Designing a nanobody against a Gcp-like domain

A single phenylalanine stands out among the leucines, small residues and scattered charges of one helix-rich surface of our target, a Gcp-like domain-containing protein from Candidatus Levybacteria. None of the nanobodies discussed here has been made or assayed, so every structure and outcome is computed.

The target sequence, possibly one domain of the protein: MVRLTIDTTDSAQVMVGLCIDEKEDKIVQDVERGNSQKVLLLIDTLLKQNRLHPTEIDEVEVNSGPGSFTGIKVGVSLANALGFALNVPVNGGISAKPKYE

The starting nanobody: EVQLVESGGGLVQPGGSLRLSCTTSTSLNDSSFFGWYRQAPGKQRELVASIFSEYFIYYADSMKGRFTISRDNARNTVFLEMNNLTTEDTAVYYCNALLLLPGGGAELYWGQGTQVTVSS

Residues are numbered sequentially along each chain, without an antibody numbering scheme. Substitutions are always in the binder, mostly in or around its loops CDR1, CDR2 and CDR3. Each candidate is compared with the parent, the best design so far. Our first parent cannot be placed on the target with confidence.

1. Q: What do Phe33Gly in CDR1, Phe56Trp and Tyr58Phe in CDR2, and Leu101Gln in CDR3 do together? A: The predicted effect is neutral, and the parent stays. One ring disappears, another grows, a third loses its hydroxyl and a leucine turns polar, yet the binder's placement remains uncertain.

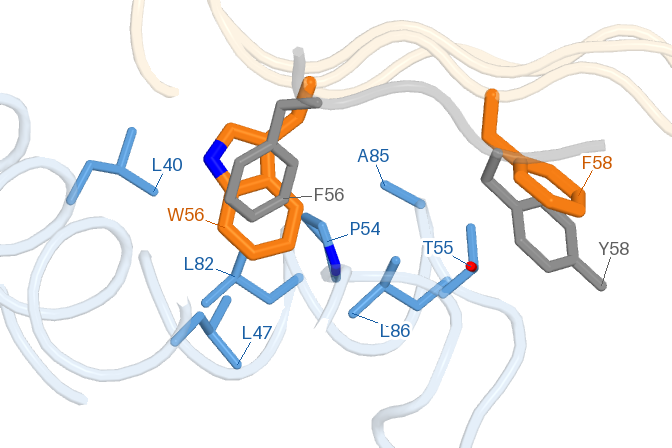
Phe56Trp and Tyr58Phe with target Leu40, Leu47, Pro54 and Leu82, with old side chains in gray, new ones in orange and target residues in blue. In every panel, a dashed line is a polar contact in that particular model; the discussion ignores those that don't recur across predictions.

2. Q: What about Gly103Asp alone, in CDR3? A: Its predicted effect is also neutral. Aspartate adds a negative charge and restricts a flexible backbone, but neither version docks reliably enough to identify a partner. We keep the parent.

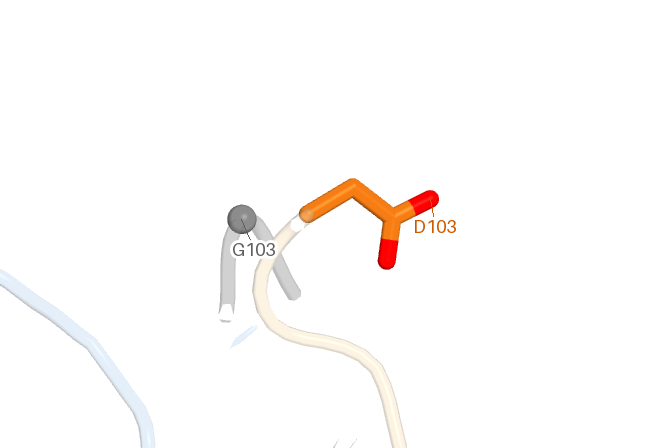
Gly103Asp, with no target residue close enough to draw.

3. Q: Next door, what comes of Pro102Ser? A: The predicted effect is negligible, so the substitution is dropped. Serine frees the backbone from proline's ring and offers a hydroxyl, but it finds no lasting partner on the target.

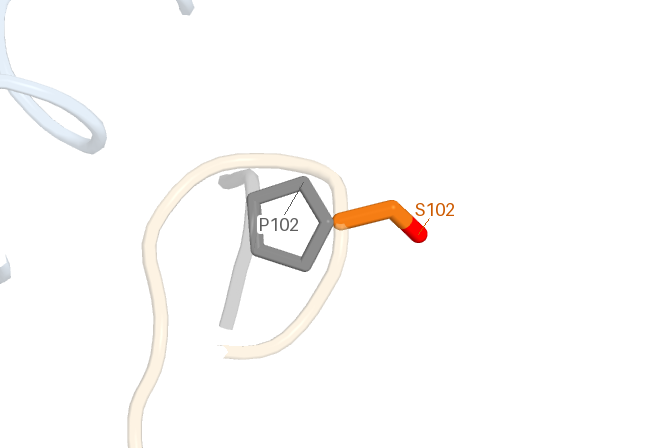
Pro102Ser, with the old binder overlaid on the new pose and no target residue in range.

4. Q: Suppose we combine Phe56Asn in CDR2 with Leu98Tyr in CDR3? A: The predicted effect is negative, and the parent stands. One position gives up an aromatic ring while the other acquires one. With no trustworthy placement before or after, we cannot say which is responsible.

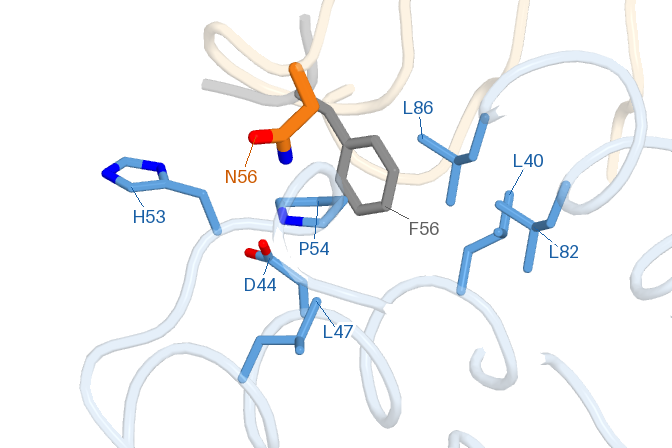
Phe56Asn with target Leu40, Asp44, Leu47 and Pro54.

5. Q: How do Ser50Asp and Tyr58Gly in CDR2 fare alongside Leu98Ile and Leu101Ile in CDR3? A: Together they have a negative predicted effect and are discarded. They add a charge, remove a ring and move two side-chain branches nearer the backbone. There are no dependable contacts to explain the loss.

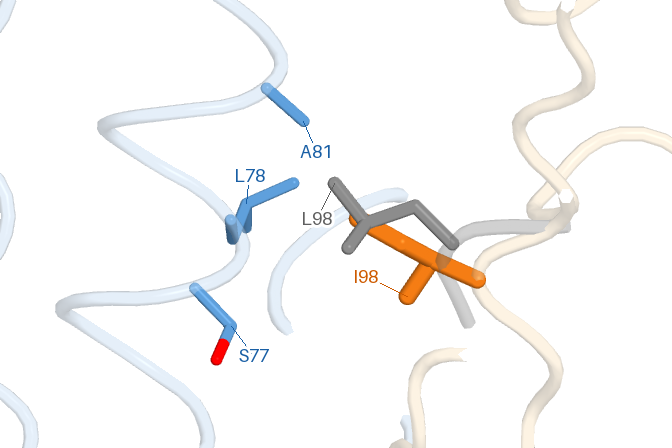
Leu98Ile with target Ser77, Leu78 and Ala81, the old binder overlaid on the new pose.

6. Q: And if Ser50Asp is paired with Gly103Ser? A: Again the predicted effect is negative, and the parent remains. Aspartate at binder position 50 now appears in two poorer candidates, which casts suspicion on it. But it is never tried alone, and neither complex is well defined.

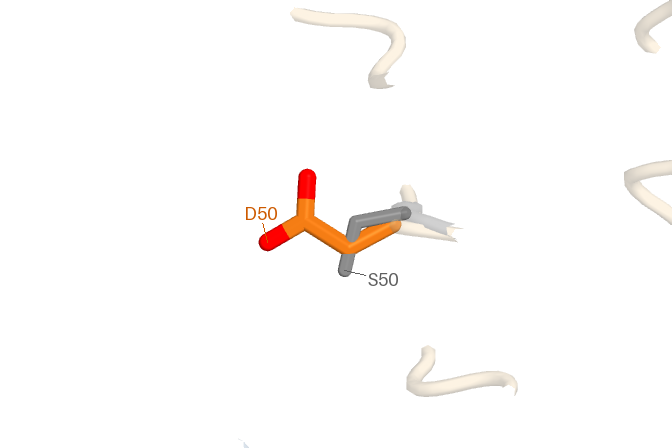
Ser50Asp, with the old binder overlaid on the new pose and no target residue near enough to show.

7. Q: What follows from Ser31Val in CDR1, Phe56His and Tyr58Arg in CDR2, and Leu101Tyr in CDR3? A: This set is negative in its predicted effect, and we leave it behind. CDR2 becomes more polar and gains a positive charge, but the docking stays unresolved, so the cause is unknown.

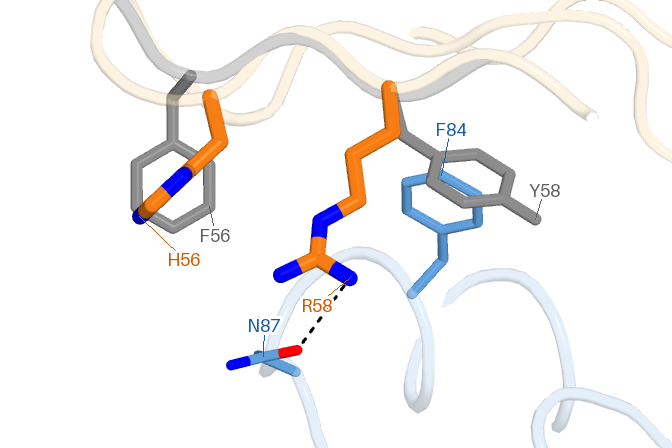
Tyr58Arg and Phe56His with target Phe84 and Asn87, the old binder overlaid on the new pose.

8. Q: What happens when Leu98Gly removes a CDR3 side chain entirely? A: The predicted effect is neutral, and the parent keeps its leucine. A binder with no settled position may have little to lose, so this says little about the leucine's value in a formed interface.

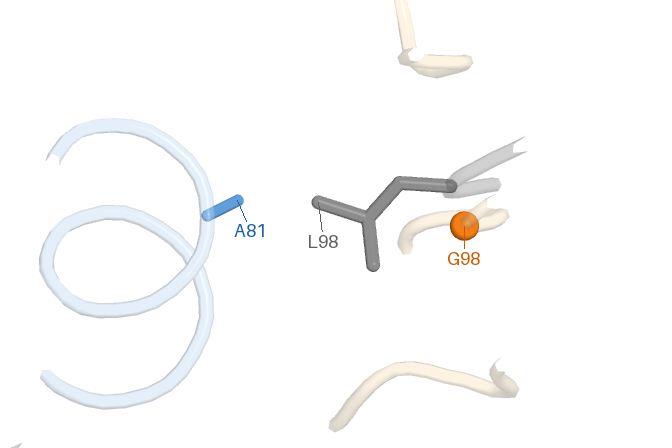
Leu98Gly with target Ala81.

9. Q: Where do Phe33Tyr in CDR1, Tyr55Ala and Phe56Ala in CDR2, and Gly104Arg in CDR3 take us? A: They have no appreciable predicted effect and are not retained. Trimming two rings, adding a hydroxyl and placing a long cation in CDR3 leaves the binding mode as uncertain as before.

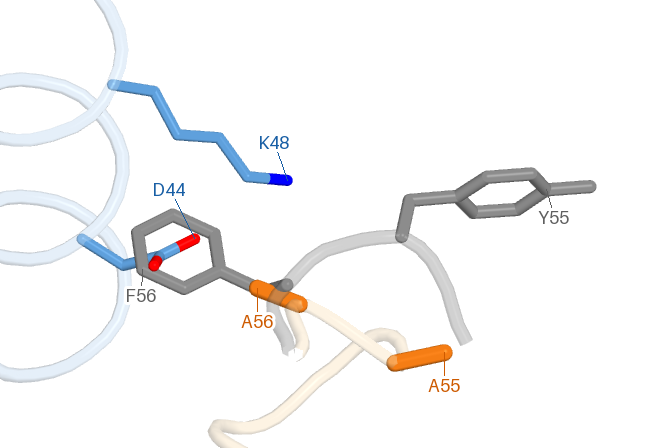
Phe56Ala and Tyr55Ala with target Asp44 and Lys48, the old binder overlaid on the new pose.

10. Q: How about Phe52Met and Phe56Arg in CDR2, with Leu98Phe and Leu108Gln in CDR3? A: Here the predicted effect is negative, and the parent holds. CDR2 trades two rings for flexible chains, one of them charged. That could cost hydrophobic packing, but no reliable structure supports the inference.

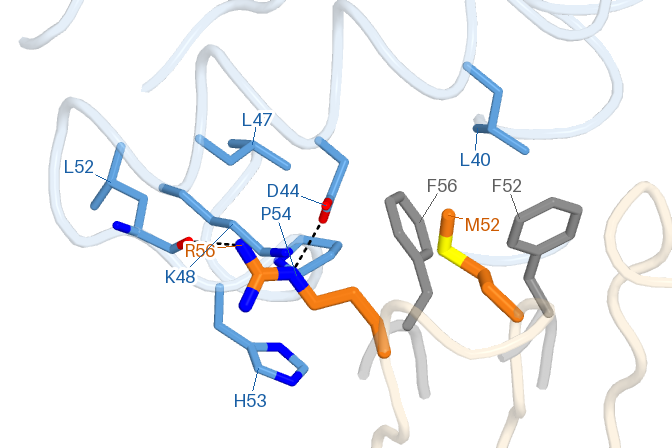
Phe56Arg and Phe52Met with target Leu40, Asp44, Leu47 and Lys48.

11. Q: What do we get from Phe33Tyr in CDR1, Ser50Tyr and Phe52Trp in CDR2, and Leu101Ile in CDR3? A: The predicted effect is neutral, so the parent stays. Contacts do emerge where none could be assigned before. The binder's Tyr33 rests on target Ala85, and its Tyr50 on target Leu86. Its Trp52 lies against target Leu40, Ile43, Pro54 and Leu82 and hydrogen-bonds to Asp44, while its Ile101 has no stable partner. Rings suit such a hydrophobic patch, but plausible contacts do not guarantee a better design.

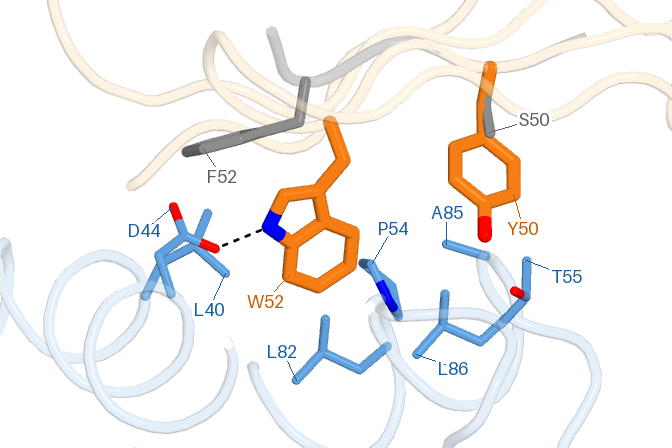
Phe52Trp and Ser50Tyr with target Leu40, Asp44, Leu82 and Leu86, the old binder overlaid on the new pose.

12. Q: What is the result of Ser50Met in CDR2 with Gly105Trp in CDR3? A: The pair is neutral in predicted effect and is set aside. The methionine settles against target Ala85 and Leu86, and the tryptophan against target Lys73. These contacts, unseen in the uncertainly placed parent, bring no net gain.

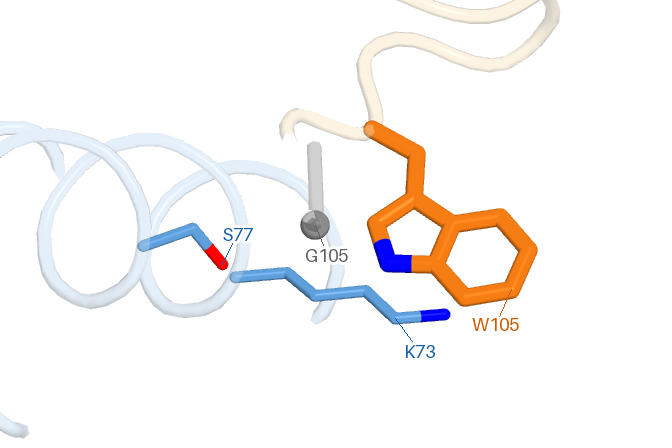
Gly105Trp with target Lys73 and Ser77.

13. Q: What does Phe56Pro do to CDR2? A: Its predicted effect is negligible, and we keep the phenylalanine. Proline constrains the loop but has little reach, and it only grazes target His53 and Thr55.

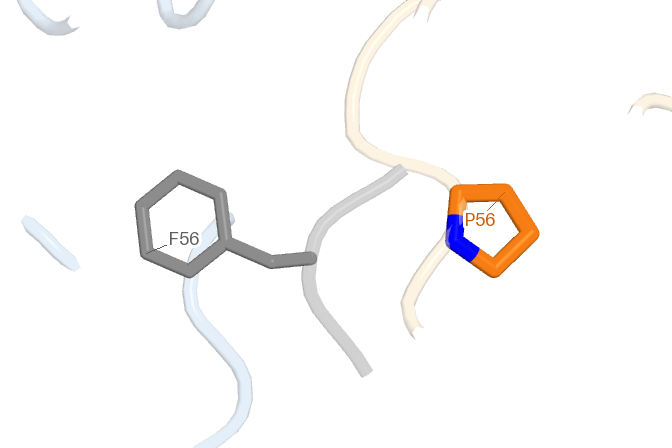
Phe56Pro, with the old binder overlaid on the new pose and no target residue close enough to draw.

14. Q: Now take Asn29Ser and Phe33Leu in CDR1, Tyr58Leu in CDR2 and Gly104Trp in CDR3: what happens? A: The predicted effect is positive, and this candidate becomes the parent. The previously unplaced binder now has a defined position. Its Trp104 nestles among target Thr8, Ser11, Val14, Val31, Ser36, Thr70, Gly71 and Val74, with a backbone hydrogen bond to Ser36. Small side chains like these plausibly leave room for a broad indole ring. The binder's Leu58 meets the nonpolar target residues Pro54, Ala85 and Leu86, its Leu33 brushes target Leu40 and Leu82, and its Ser29 makes no persistent contact. This comparison alone cannot divide the credit.

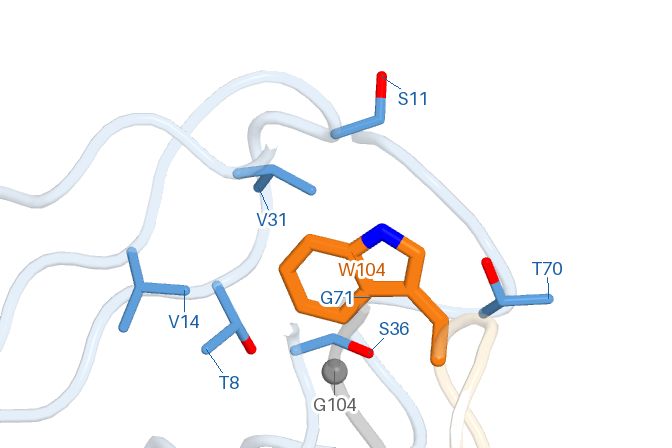
Gly104Trp with target Thr8, Ser11, Val14, Val31, Ser36, Thr70 and Gly71, the old binder overlaid on the new pose.

15. Q: What if Trp104Gly reverses just one of those substitutions? A: The predicted effect is negative, so the tryptophan stays. Glycine keeps neither the ring's packing nor the hydrogen bond to target Ser36, and the binder shifts. Farther off, binder Phe52 loses its contact with target Asp44, and binder Glu107 its salt bridge to target Lys73. This isolates Trp104 as a contributor and suggests that it anchors the wider interface.

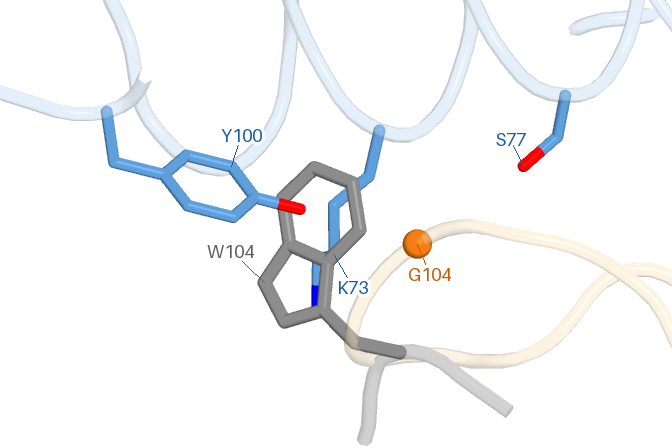
Trp104Gly with target Lys73, Ser77 and Tyr100, the old binder overlaid on the new pose.

16. Q: How does the design respond to Phe56Tyr and Leu58Tyr in CDR2, plus Gly103Lys and Trp104Leu in CDR3? A: The predicted effect is strongly negative, and the parent is kept. In the parent, Phe56 lies against target Asp44, Leu47, Pro54 and Leu82, Leu58 covers the neighboring hydrophobic patch, Gly103 skims target Ser36, and Trp104 fills its pocket. The candidate can no longer be docked with confidence. Leucine may be too small to replace the indole, but the added hydroxyls and the lysine could also contribute.

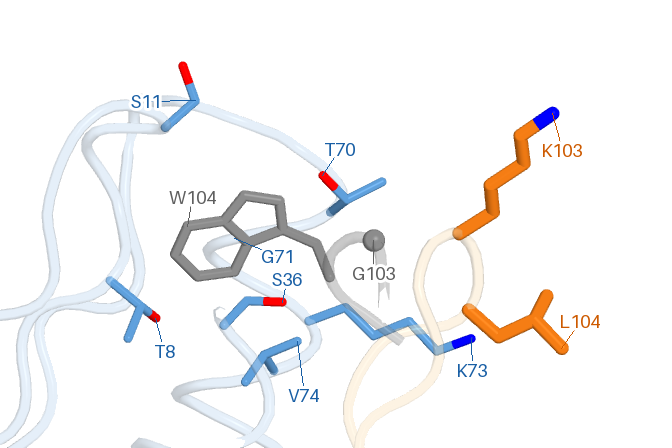
Trp104Leu and Gly103Lys with target Ser11, Ser36, Thr70 and Val74, the variant overlaid on the earlier design's pose.

17. Q: What does Tyr55Asp, alone in CDR2, bring about? A: A positive predicted effect makes this the new parent. The tyrosine simply leaned on target Lys48, whereas aspartate keeps that contact and adds a salt bridge. Since nothing else is substituted, charge pairing with this helical lysine is the likely reason.

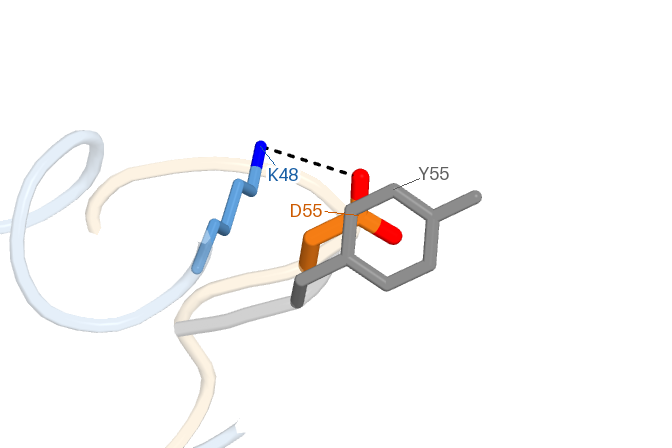
Tyr55Asp with target Lys48.

18. Q: What of Asp30Ser in CDR1 together with Gly105Phe in CDR3? A: Their predicted effect is positive, and both are carried forward. Binder position 30 has no steady partner either way, and Phe105, like the glycine before it, only brushes target Val74. Elsewhere, binder Leu100 gains packing against target Leu78, while binder Trp104 loses touch with target Thr8. CDR3 may settle a little differently, but the substituted residues' own contacts do not explain the gain.

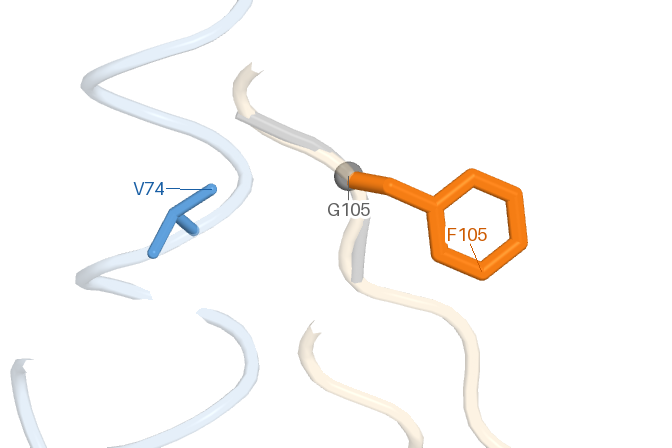
Gly105Phe with target Val74.

Candidate 18 is the best design overall, carrying Asn29Ser, Asp30Ser, Phe33Leu, Tyr55Asp, Tyr58Leu, Gly104Trp and Gly105Phe. Its predicted advantage over the start is large, although confidence in the modelled interface is only moderate.

The final nanobody: EVQLVESGGGLVQPGGSLRLSCTTSTSLSSSSLFGWYRQAPGKQRELVASIFSEDFILYADSMKGRFTISRDNARNTVFLEMNNLTTEDTAVYYCNALLLLPGWFAELYWGQGTQVTVSS

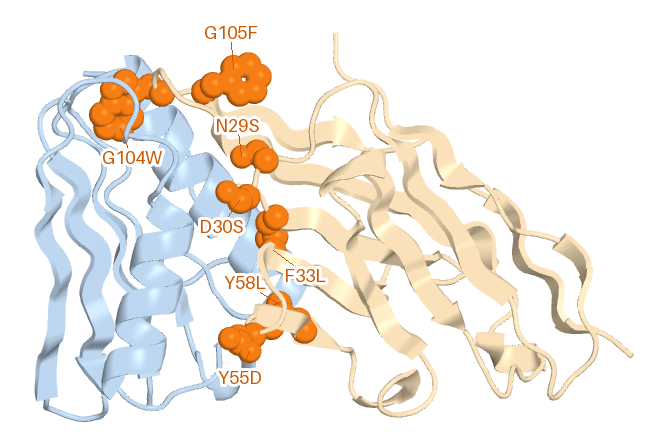
The final complex, with the target pale blue, the binder pale orange and side chains that differ from the start as orange spheres.

So what does this target want? The predictions favor, above all, a large aromatic anchor at binder position 104, where tryptophan sits among target Ser11, Val31, Ser36, Thr70, Gly71 and Val74. They also favor an acidic side chain at binder position 55, facing target Lys48. Single substitutions support both. Binder Glu107 makes another modelled salt bridge, to target Lys73.

Across the target's helices, the modelled interface is largely hydrophobic, though these contacts are not individually tested in the docked design. Binder Leu33, Phe52 and Phe56 gather around target Leu40, and binder Leu58 covers target Pro54 and Leu86. Binder Leu98 and Leu100 meet target Leu78, while the framework's Tyr37 and Trp110 press on target Phe84, the phenylalanine we began with. Binder Ile57 adds a backbone hydrogen bond to target His53.

The predictions argue against stripping the anchor to glycine. More tentatively, because the evidence comes from combined substitutions, they discourage leucine at binder position 104, aspartate at 50, and polar replacements for Phe56.